# Nanobody mutations at the interface with a bacterial DUF5678 domain-containing protein

A tryptophan on one helix of the target, a bacterial DUF5678 domain-containing protein, formed an aromatic patch with a neighbouring phenylalanine and tyrosine. The site also took in acidic residues along that helix, several strands and the C-terminal tail.

Target sequence: MLKRGTPEFERYWEDQEWALDHYTELMAQYLDQWVAVVNKQVVAAGEGIKEARRVAKEKTGEEHIPVIFLEGSFRVY

Starting nanobody: QVQLVESGGGSVQAGGSLRLSCAASGNGASDFDLGWFRQGPGKEREGVASIDKLFGLTYYTDSVKGRFTISQDNAKNTIYLQMNSLKPEDTAMYFCAGVQWFRYRGKILLRPHYWGRGTQVTVSS

Here is the predicted structure of the unmutated complex.
């Protein structure tokens, strides 16, 4: 089964969607950074994806955390 | 930095098959999913297929469903695209990309962060 109906699976995508819905606002604070999102809040940010994810995991205990890069100039068609 | 190397492109007649490969290497390569995009003459680049590492989900654009199959070898950090029943409209430069998957309003979106140089696929009638 590729898809799982668990709360953890759905929260991952909900947190990611929250970040996309707030992308402009997040970009104002975190330009050129990776932000880790848990429960619709930024819990860590940094210039490295692994470090942002690691810090977020330490703070929250969540195993699977969406991490989104905020960029204004990196756009692909 | 991440490097993506495509291979397997070429020329075939309609109805034929090709198998593309993309090997990813370098610092940070394991942090991204891999996917295939293509750009045909006079067209915008479009997503073709991707496989997500976290959940094992697959994405295909509608025009290739049932004809193309994506697979992965995680030990080699490599993805493959088996392209069967090729049509002239599949003619394009095919690019491997390091991507992040998004699920937004019921749709799968692929956000590329890294690109390969591309491999040409030409399908003649």
């Amino acid at each position: 089964m590729l898809k799982r109906g668990t709360p953890e699976f759905e929260r991952y995508w909900e947190d990611q969607e929250w970040a996309l819905d707030h992308y402009t606002e997040l970009m104002a604070q975190y330009l050129d950074q990776w932000v880790a999102v848990v429960n619709k809040q930024v819990v860590a940010a940094g210039e490295g994806i692994k470090e942002a994810r690691r810090v977020a995991k330490e703070k929250t205990g969540e195993e699977h955390i969406p991490v989104i890069f905020l960029e204004g100039s990196f756009r692909v068609y | 930095q991440v490097q993506l190397v495509e291979s397997g492109g070429g020329s075939v007649q309609a109805g034929g098959s090709l198998r593309l490969s993309c090997a990813a290497s370098g610092n940070g390569a394991s942090d991204f999913d891999l996917g295939w995009f293509r750009q045909g003459p006079g067209k915008e680049r479009e997503g073709v297929a991707s496989i997500d590492k976290l959940f094992g989900l697959t994405y295909y654009t509608d025009s290739v469903k049932g004809r193309f199959t994506i697979s992965q070898d995680n030990a080699k950090n490599t993805i493959y695209l088996q392209m069967n029943s090729l049509k002239p409209e599949d003619t394009a430069m095919y690019f491997c990309a390091g991507v992040q998957w998004f699920r937004y309003r019921g749709k799968i979106l692929l956000r590329p962060h890294y690109w390969g140089r591309g491999t040409q696929v030409t399908v003649s009638s």

Every statement about binding came from a prediction, and the structures were likewise computed rather than measured. Numbering is sequential along each chain and follows no antibody scheme. Each step altered the parent, the best design up to that point. Mutated residues are always the nanobody's, and the residues they touched are the target's.

Step 1. Tryptophan was put in place of both Asp31 (CDR1) and Gln100 (CDR3), and leucine in place of Arg111 (CDR3). Asp31 and Arg111 had formed salt bridges with Lys50 and Glu71, while Gln100 lay against Trp34. The variant was expected to bind far more weakly than the parent. It could not be placed reliably on the target, so no contacts explained the loss.

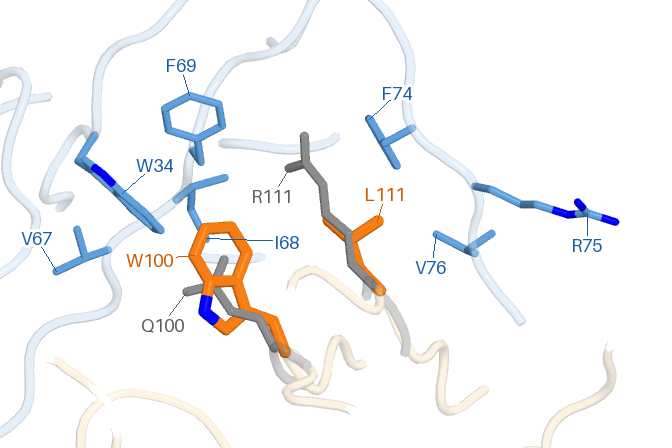
Leucine in place of Arg111 and tryptophan in place of Gln100 near target Trp34 and Phe69, with old side chains gray, new ones orange and target residues blue. Throughout, dashed lines are the polar contacts of just the one model drawn; the text follows the consensus of the predictions, so the two can differ.

Step 2. CDR3 received methionine in place of Arg111, which had bonded to Tyr23, Glu71 and the Phe69 backbone, and isoleucine in place of Pro112, which had touched Tyr77. Predicted affinity was greatly reduced. Met111 met only Phe74, and Ile112 stayed on Tyr77. Losing either the polar bonds or proline's rigidity may have been responsible.

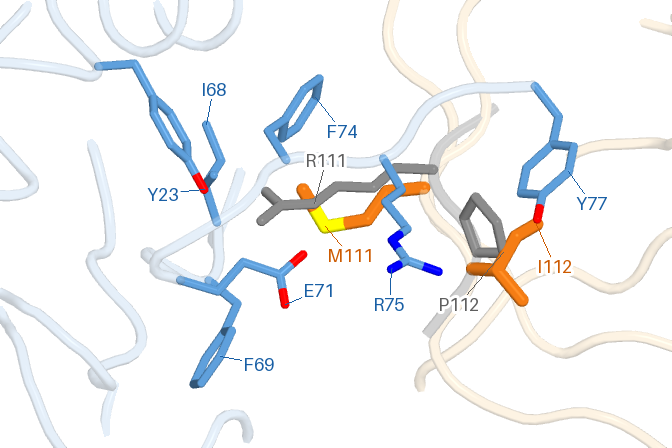
Methionine and isoleucine in place of Arg111 and Pro112, near target Glu71, Phe74 and Tyr77.

Step 3. Tyrosine went in place of Ser30 (CDR1), lysine in place of Arg103 and histidine in place of Tyr104 (both CDR3). Ser30 had grazed Lys50, Arg103 had met Glu10 and Trp13, and Tyr104 had covered Glu17, Leu20 and Asp21. In silico, affinity declined. Lys103 lacked the Glu10 salt bridge, and His104 still bonded to Asp21 but left Leu20, suggesting poorer coverage of the helix.

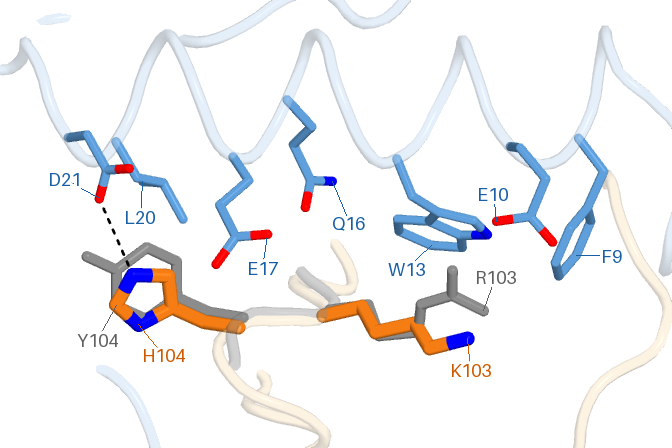
Lysine and histidine in place of Arg103 and Tyr104, near target Trp13 and Asp21.

Step 4. CDR2 took isoleucine in place of Leu54, which had touched Tyr12 and His64, and arginine in place of Leu57, which had grazed Trp13. Leucine also went in place of Tyr104. The mutations appeared to impair modelled binding. Ile54 added Leu2, but Leu104 only brushed Glu17, and Arg57 sat near Arg4, probably causing repulsion.

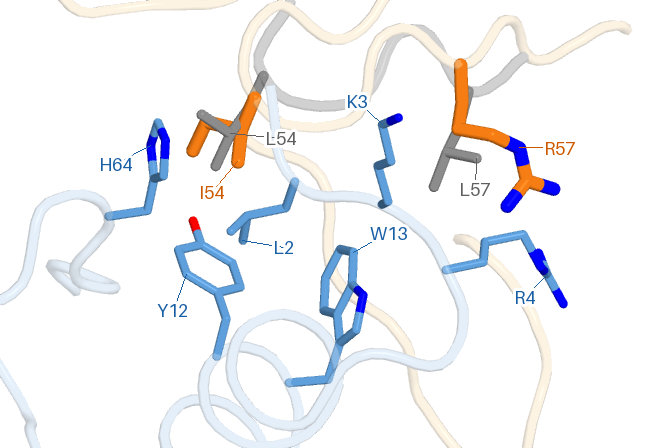
Isoleucine and arginine in place of Leu54 and Leu57, near target Arg4 and Tyr12.

Step 5. Leucine in place of Arg103 and asparagine in place of Arg111 replaced the partners of Glu10 and Glu71. Predicted recognition of the target was better, and this variant became the parent. Leu103 kept the Trp13 contact and a backbone bond to Gln16, while Asn111 met Phe74 and bonded to the Arg75 backbone. Nanobody Phe102 also reached Phe74, so new packing perhaps outweighed the lost salt bridges.

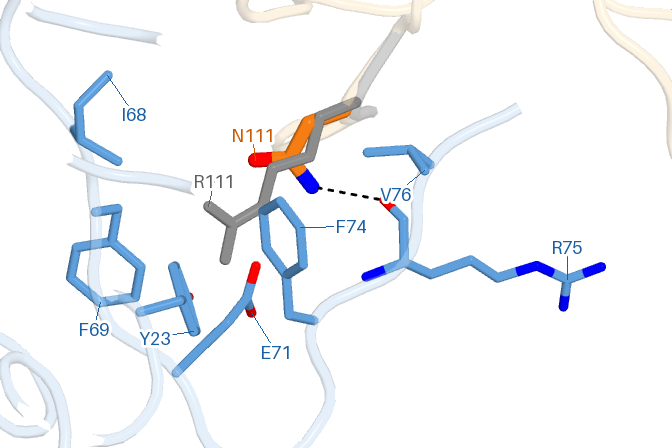
Asparagine in place of Arg111, near target Glu71, Phe74 and Arg75.

Step 6. Valine went in place of Leu54, aspartate in place of Gly56 (CDR2) and isoleucine in place of Trp101 (CDR3). Leu54 had touched Tyr12 and His64, while the others had only skimmed Met1 and Trp13, respectively. Computed affinity exceeded the parent's, and all three were carried forward. Val54 kept His64, Asp56 found no steady partner, and nanobody Ile101 and Asp52 settled against Trp13. Closer packing around that ring was a plausible cause.

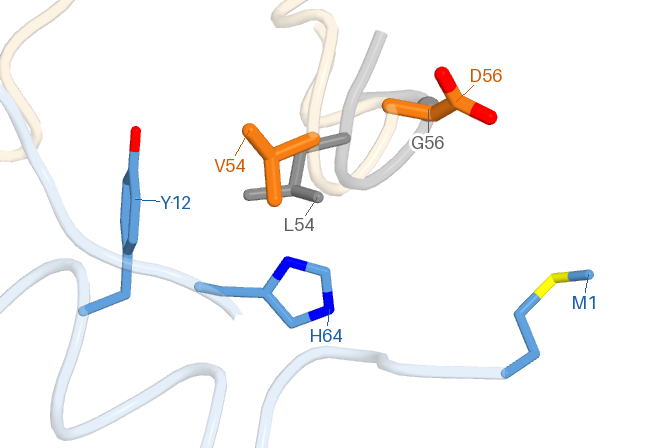
Valine and aspartate in place of Leu54 and Gly56, near target Met1 and His64.

Step 7. Isoleucine went in place of Asp31, which had touched Trp34 and Ile49, and phenylalanine in place of both Leu103 and Leu110 (CDR3), which had met Phe9 and Trp13, and the Tyr77 backbone, respectively. Much weaker binding was expected. Phe103 missed Phe9, and three CDR2 residues lost contacts, perhaps through crowding at the aromatic patch.

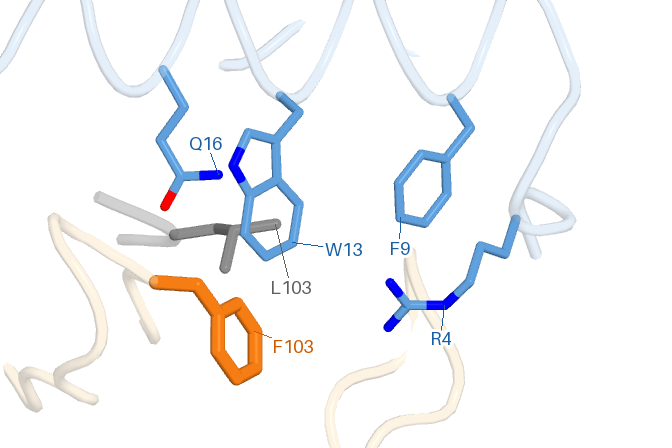
Phenylalanine in place of Leu103, near target Phe9 and Trp13.

Step 8. Tryptophan went in place of Asp52, glutamate in place of Phe55 (both CDR2) and phenylalanine in place of His113 (CDR3). Asp52 had touched Trp13, Phe55 the whole aromatic patch, and His113 Phe69 and Glu71. Predicted affinity was sharply reduced. Trp52 stayed on Trp13, Phe113 moved to Trp34, and Glu55 only bonded to the Arg4 backbone. A carboxylate probably suited the nonpolar patch poorly.

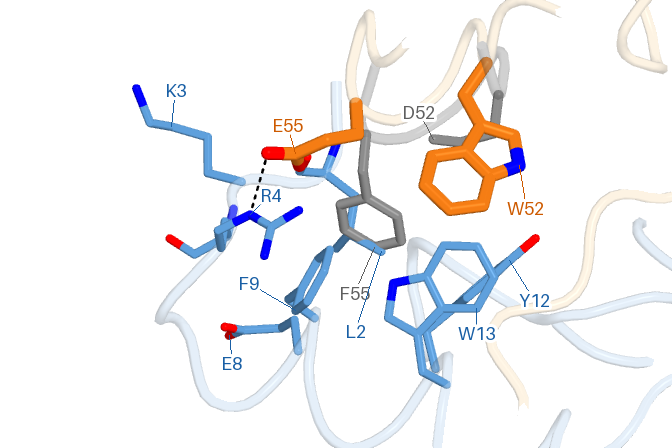
Glutamate and tryptophan in place of Phe55 and Asp52, near target Phe9, Tyr12 and Trp13.

Step 9. Arginine went in place of Gln100, which had bonded to the Phe69 backbone, with phenylalanine and isoleucine in place of the helix-facing Leu103 and Tyr104. In silico, affinity declined steeply. Arg100 lay near Arg53, and Ile104 lost Asp21. Repulsion between the arginines may have contributed.

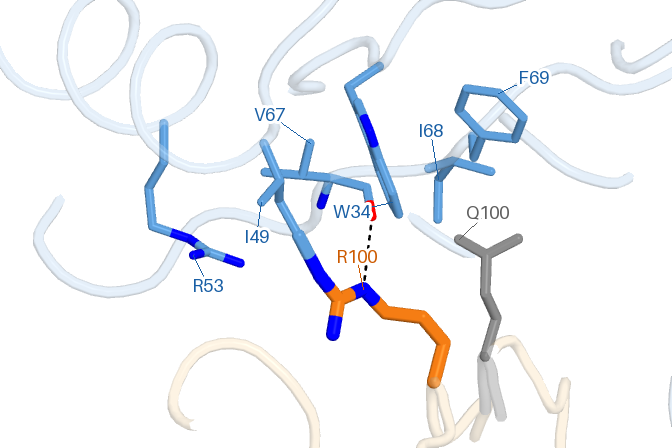
Arginine in place of Gln100, near target Arg53 and Val67.

Step 10. Leucine went in place of Phe32 (CDR1), which had touched Trp34, and phenylalanine in place of Tyr104, which had hydrogen-bonded to Asp21. The pair appeared to impair modelled binding. Leu32 touched Trp34 and Ile49, and Phe104 kept its packing without the bond. Either the missing hydroxyl or the lost ring at 32 could have mattered.

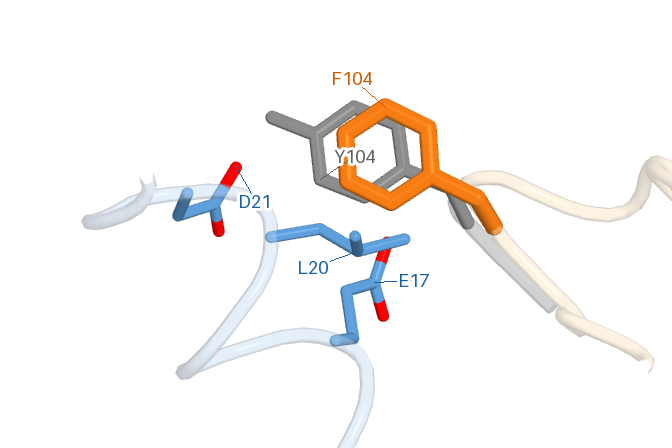
Phenylalanine in place of Tyr104, near target Glu17, Leu20 and Asp21.

Step 11. Phenylalanine went in place of Gln100, which had rested on Phe69, with tyrosine in place of Leu103 and leucine in place of Tyr104 along the target helix. Predicted recognition was essentially intact, and the parent was retained. Phe100 met Trp34, Ile49 and Val67, possibly offsetting the lost Phe9 contact at 103 and Asp21 bond at 104.

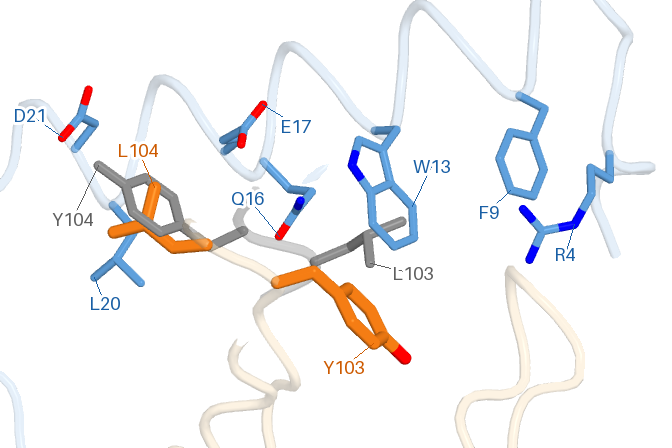
Leucine and tyrosine in place of Tyr104 and Leu103, near target Trp13 and Leu20.

Step 12. Threonine went in place of Asp31, tyrosine in place of Phe102 (CDR3) and methionine in place of Tyr104. Phe102 had nestled among Gln16, Leu20, Ile68 and Phe74. Computed affinity trailed the parent's. Thr31 and Tyr102 kept their predecessors' partners, whereas Met104 lost Asp21. That loss, or a hydroxyl in largely nonpolar surroundings, may have been costly.

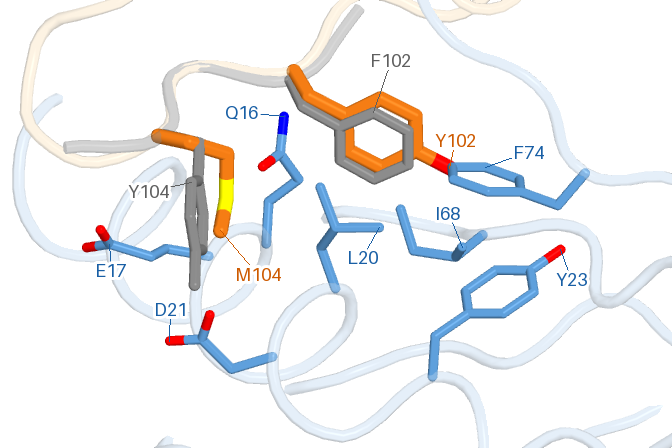
Tyrosine and methionine in place of Phe102 and Tyr104, near target Leu20, Asp21 and Ile68.

Step 13. Tyrosine went in place of Phe32, glutamine in place of Val54 and phenylalanine in place of Leu103, which had touched Trp34, His64 and the aromatic patch, respectively. The variant was expected to bind far more weakly. Gln54 bonded to Tyr12 and His64, but Phe103 missed Phe9, and nanobody Asp52 and Leu57 left Trp13, suggesting disturbed packing.

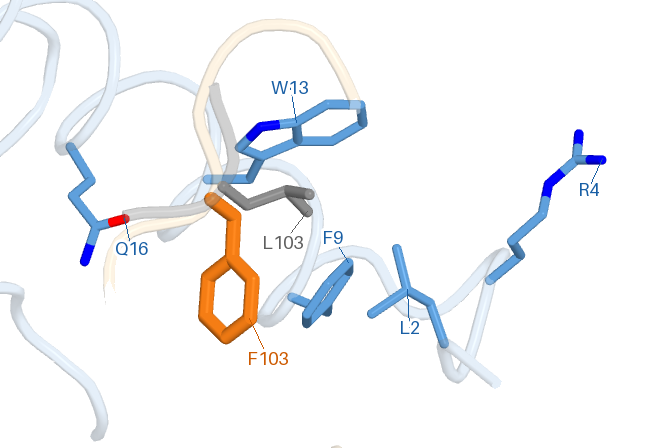
Phenylalanine in place of Leu103, near target Phe9, Trp13 and Gln16.

Step 14. Tyrosine went in place of both Leu103, on the aromatic patch, and Asn111, which had bonded to Glu71 and the Arg75 backbone. Predicted affinity was reduced. Tyr103 lost Phe9, and Tyr111 gained Val76 but gave up the Arg75 bond. The smaller side chains presumably fitted better.

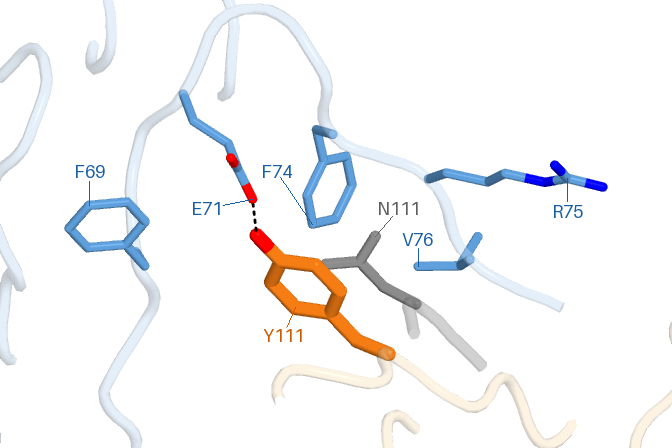
Tyrosine in place of Asn111, near target Phe74, Arg75 and Val76.

Step 15. Leucine went in place of Phe55 and isoleucine in place of Leu57, both on Trp13, with aspartate in place of Leu110, which had paired with the Tyr77 backbone. Modelled binding appeared severely impaired. The nanobody shifted, Leu55 lost Leu2 and His64, and Asp110 paired with the Arg75 backbone. Reduced packing or the altered pairing with the tail could explain this.

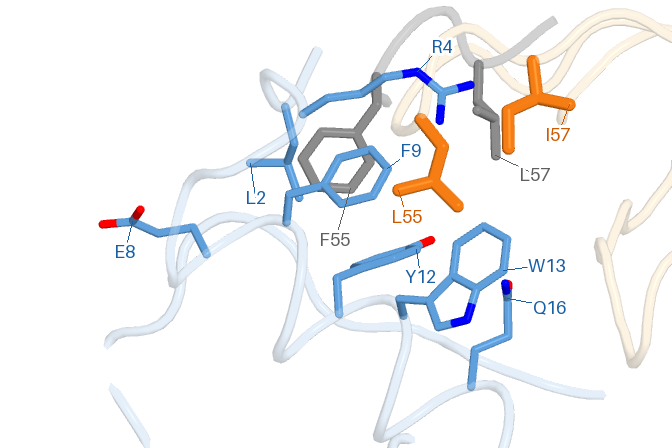
Leucine and isoleucine in place of Phe55 and Leu57, near target Phe9, Tyr12 and Trp13.

Step 16. Isoleucine went in place of Phe32, tryptophan in place of Phe102 and arginine in place of Pro112. These had contacted Trp34, the pocket around Leu20, and Tyr77, respectively. Predicted recognition was far poorer. No dependable model of the complex emerged, so overfilling of the pocket remained a conjecture.

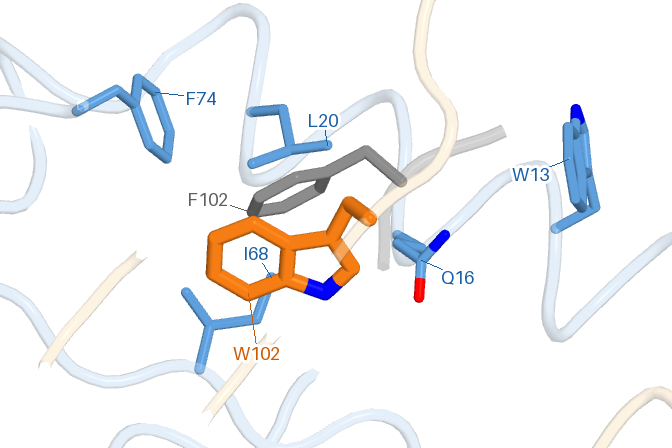
Tryptophan in place of Phe102, near target Leu20, Ile68 and Phe74.

Step 17. Serine went in place of Asp52 and isoleucine in place of Leu57, both on Trp13, with tyrosine in place of Arg105 (CDR3), whose backbone had bonded to Glu17. Computed affinity exceeded the parent's, and the variant succeeded it. Ser52 only grazed Met1, Ile57 touched Phe9 and Trp13, and Tyr105 lay against Glu17 and hydrogen-bonded to Asp21. Broader coverage of the helix probably helped.

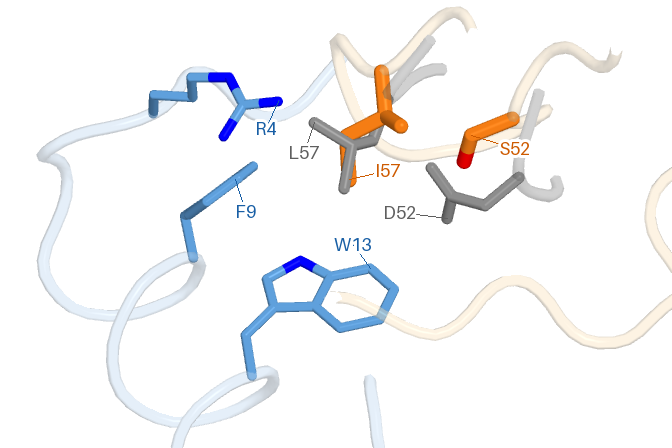
Isoleucine and serine in place of Leu57 and Asp52, near target Phe9 and Trp13.

Step 18. Leucine went in place of Phe55 on the aromatic patch, glutamine in place of Phe102 in its pocket, and methionine in place of Leu109 (CDR3) on Val76. Much weaker binding was expected. Met109 kept Val76, but Leu55 lost Trp13, and Gln102 lost Ile68, Phe74 and Val76. Less nonpolar surface was presumably buried.

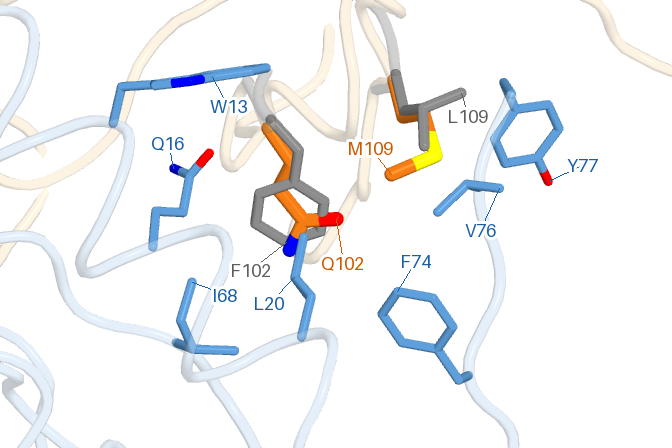
Glutamine and methionine in place of Phe102 and Leu109, near target Ile68, Phe74 and Val76.

Step 19. Leucine went in place of Val54, which had touched Leu2 and His64, phenylalanine in place of Leu103 on the aromatic patch, and arginine in place of Asn111 on the tail. Predicted affinity was reduced. Arg111 regained the Glu71 salt bridge but lacked the Arg75 bond, and Phe103 traded Phe9 for Arg4. The restored bridge apparently did not compensate for the other changes.

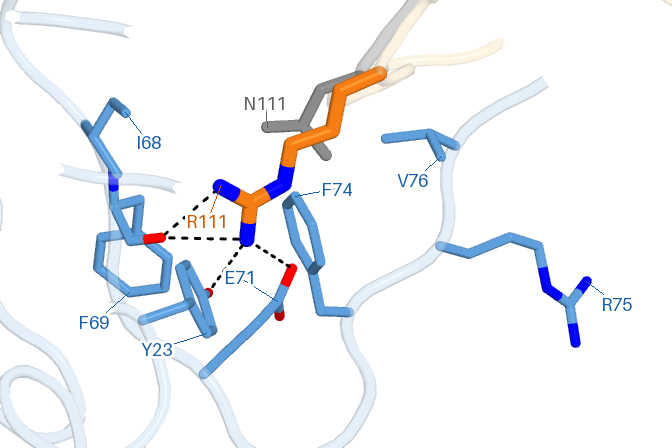
Arginine in place of Asn111, near target Tyr23, Phe69 and Glu71.

The best design came from step 17 and also carried the mutations of steps 5 and 6. It had a confidently modelled interface and was predicted to bind far better than the starting nanobody.

Final nanobody: QVQLVESGGGSVQAGGSLRLSCAASGNGASDFDLGWFRQGPGKEREGVASISKVFDITYYTDSVKGRFTISQDNAKNTIYLQMNSLKPEDTAMYFCAGVQIFLYYGKILLNPHYWGRGTQVTVSS

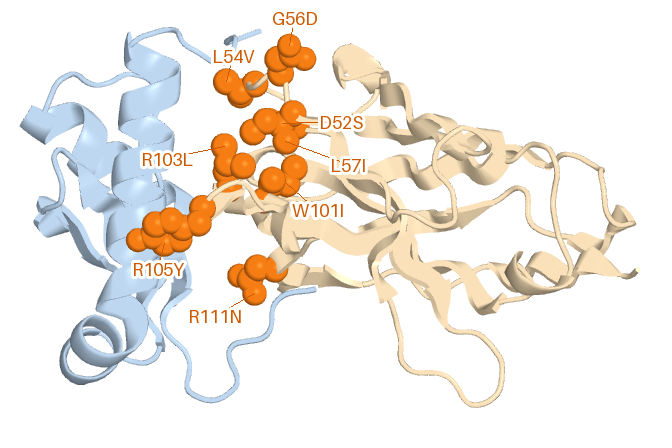
The final complex, with the target pale blue, the nanobody pale orange and side chains that differ from the start as orange spheres.

Because mutations always came in groups, preferences at single positions remained inferences. The predictions favored nonpolar cover for target Phe9, Tyr12 and Trp13, supplied by an aromatic ring at nanobody position 55 and aliphatic side chains at 57 and 103, with Val54 alongside. They favored phenylalanine at 102 against target Leu20, Ile68 and Phe74, and tyrosines at 104 and 105, which combined packing with hydrogen bonds to target Asp21. Nanobody Leu110, Asn111 and Pro112 held the target's tail through packing and bonds to its backbone, while Asp31 paired with target Lys50 and Arg53, and Phe32 covered target Trp34.

The predictions disfavored designs with arginine at 57 or 100, near the target's own arginines, and every tested design that replaced Phe55 or Phe102 or put phenylalanine at 103. Designs lacking Tyr104 at best matched their parent. Overall, they favored close nonpolar fit and well-placed hydrogen bonds, with no need for salt bridges to target Glu10 or Glu71.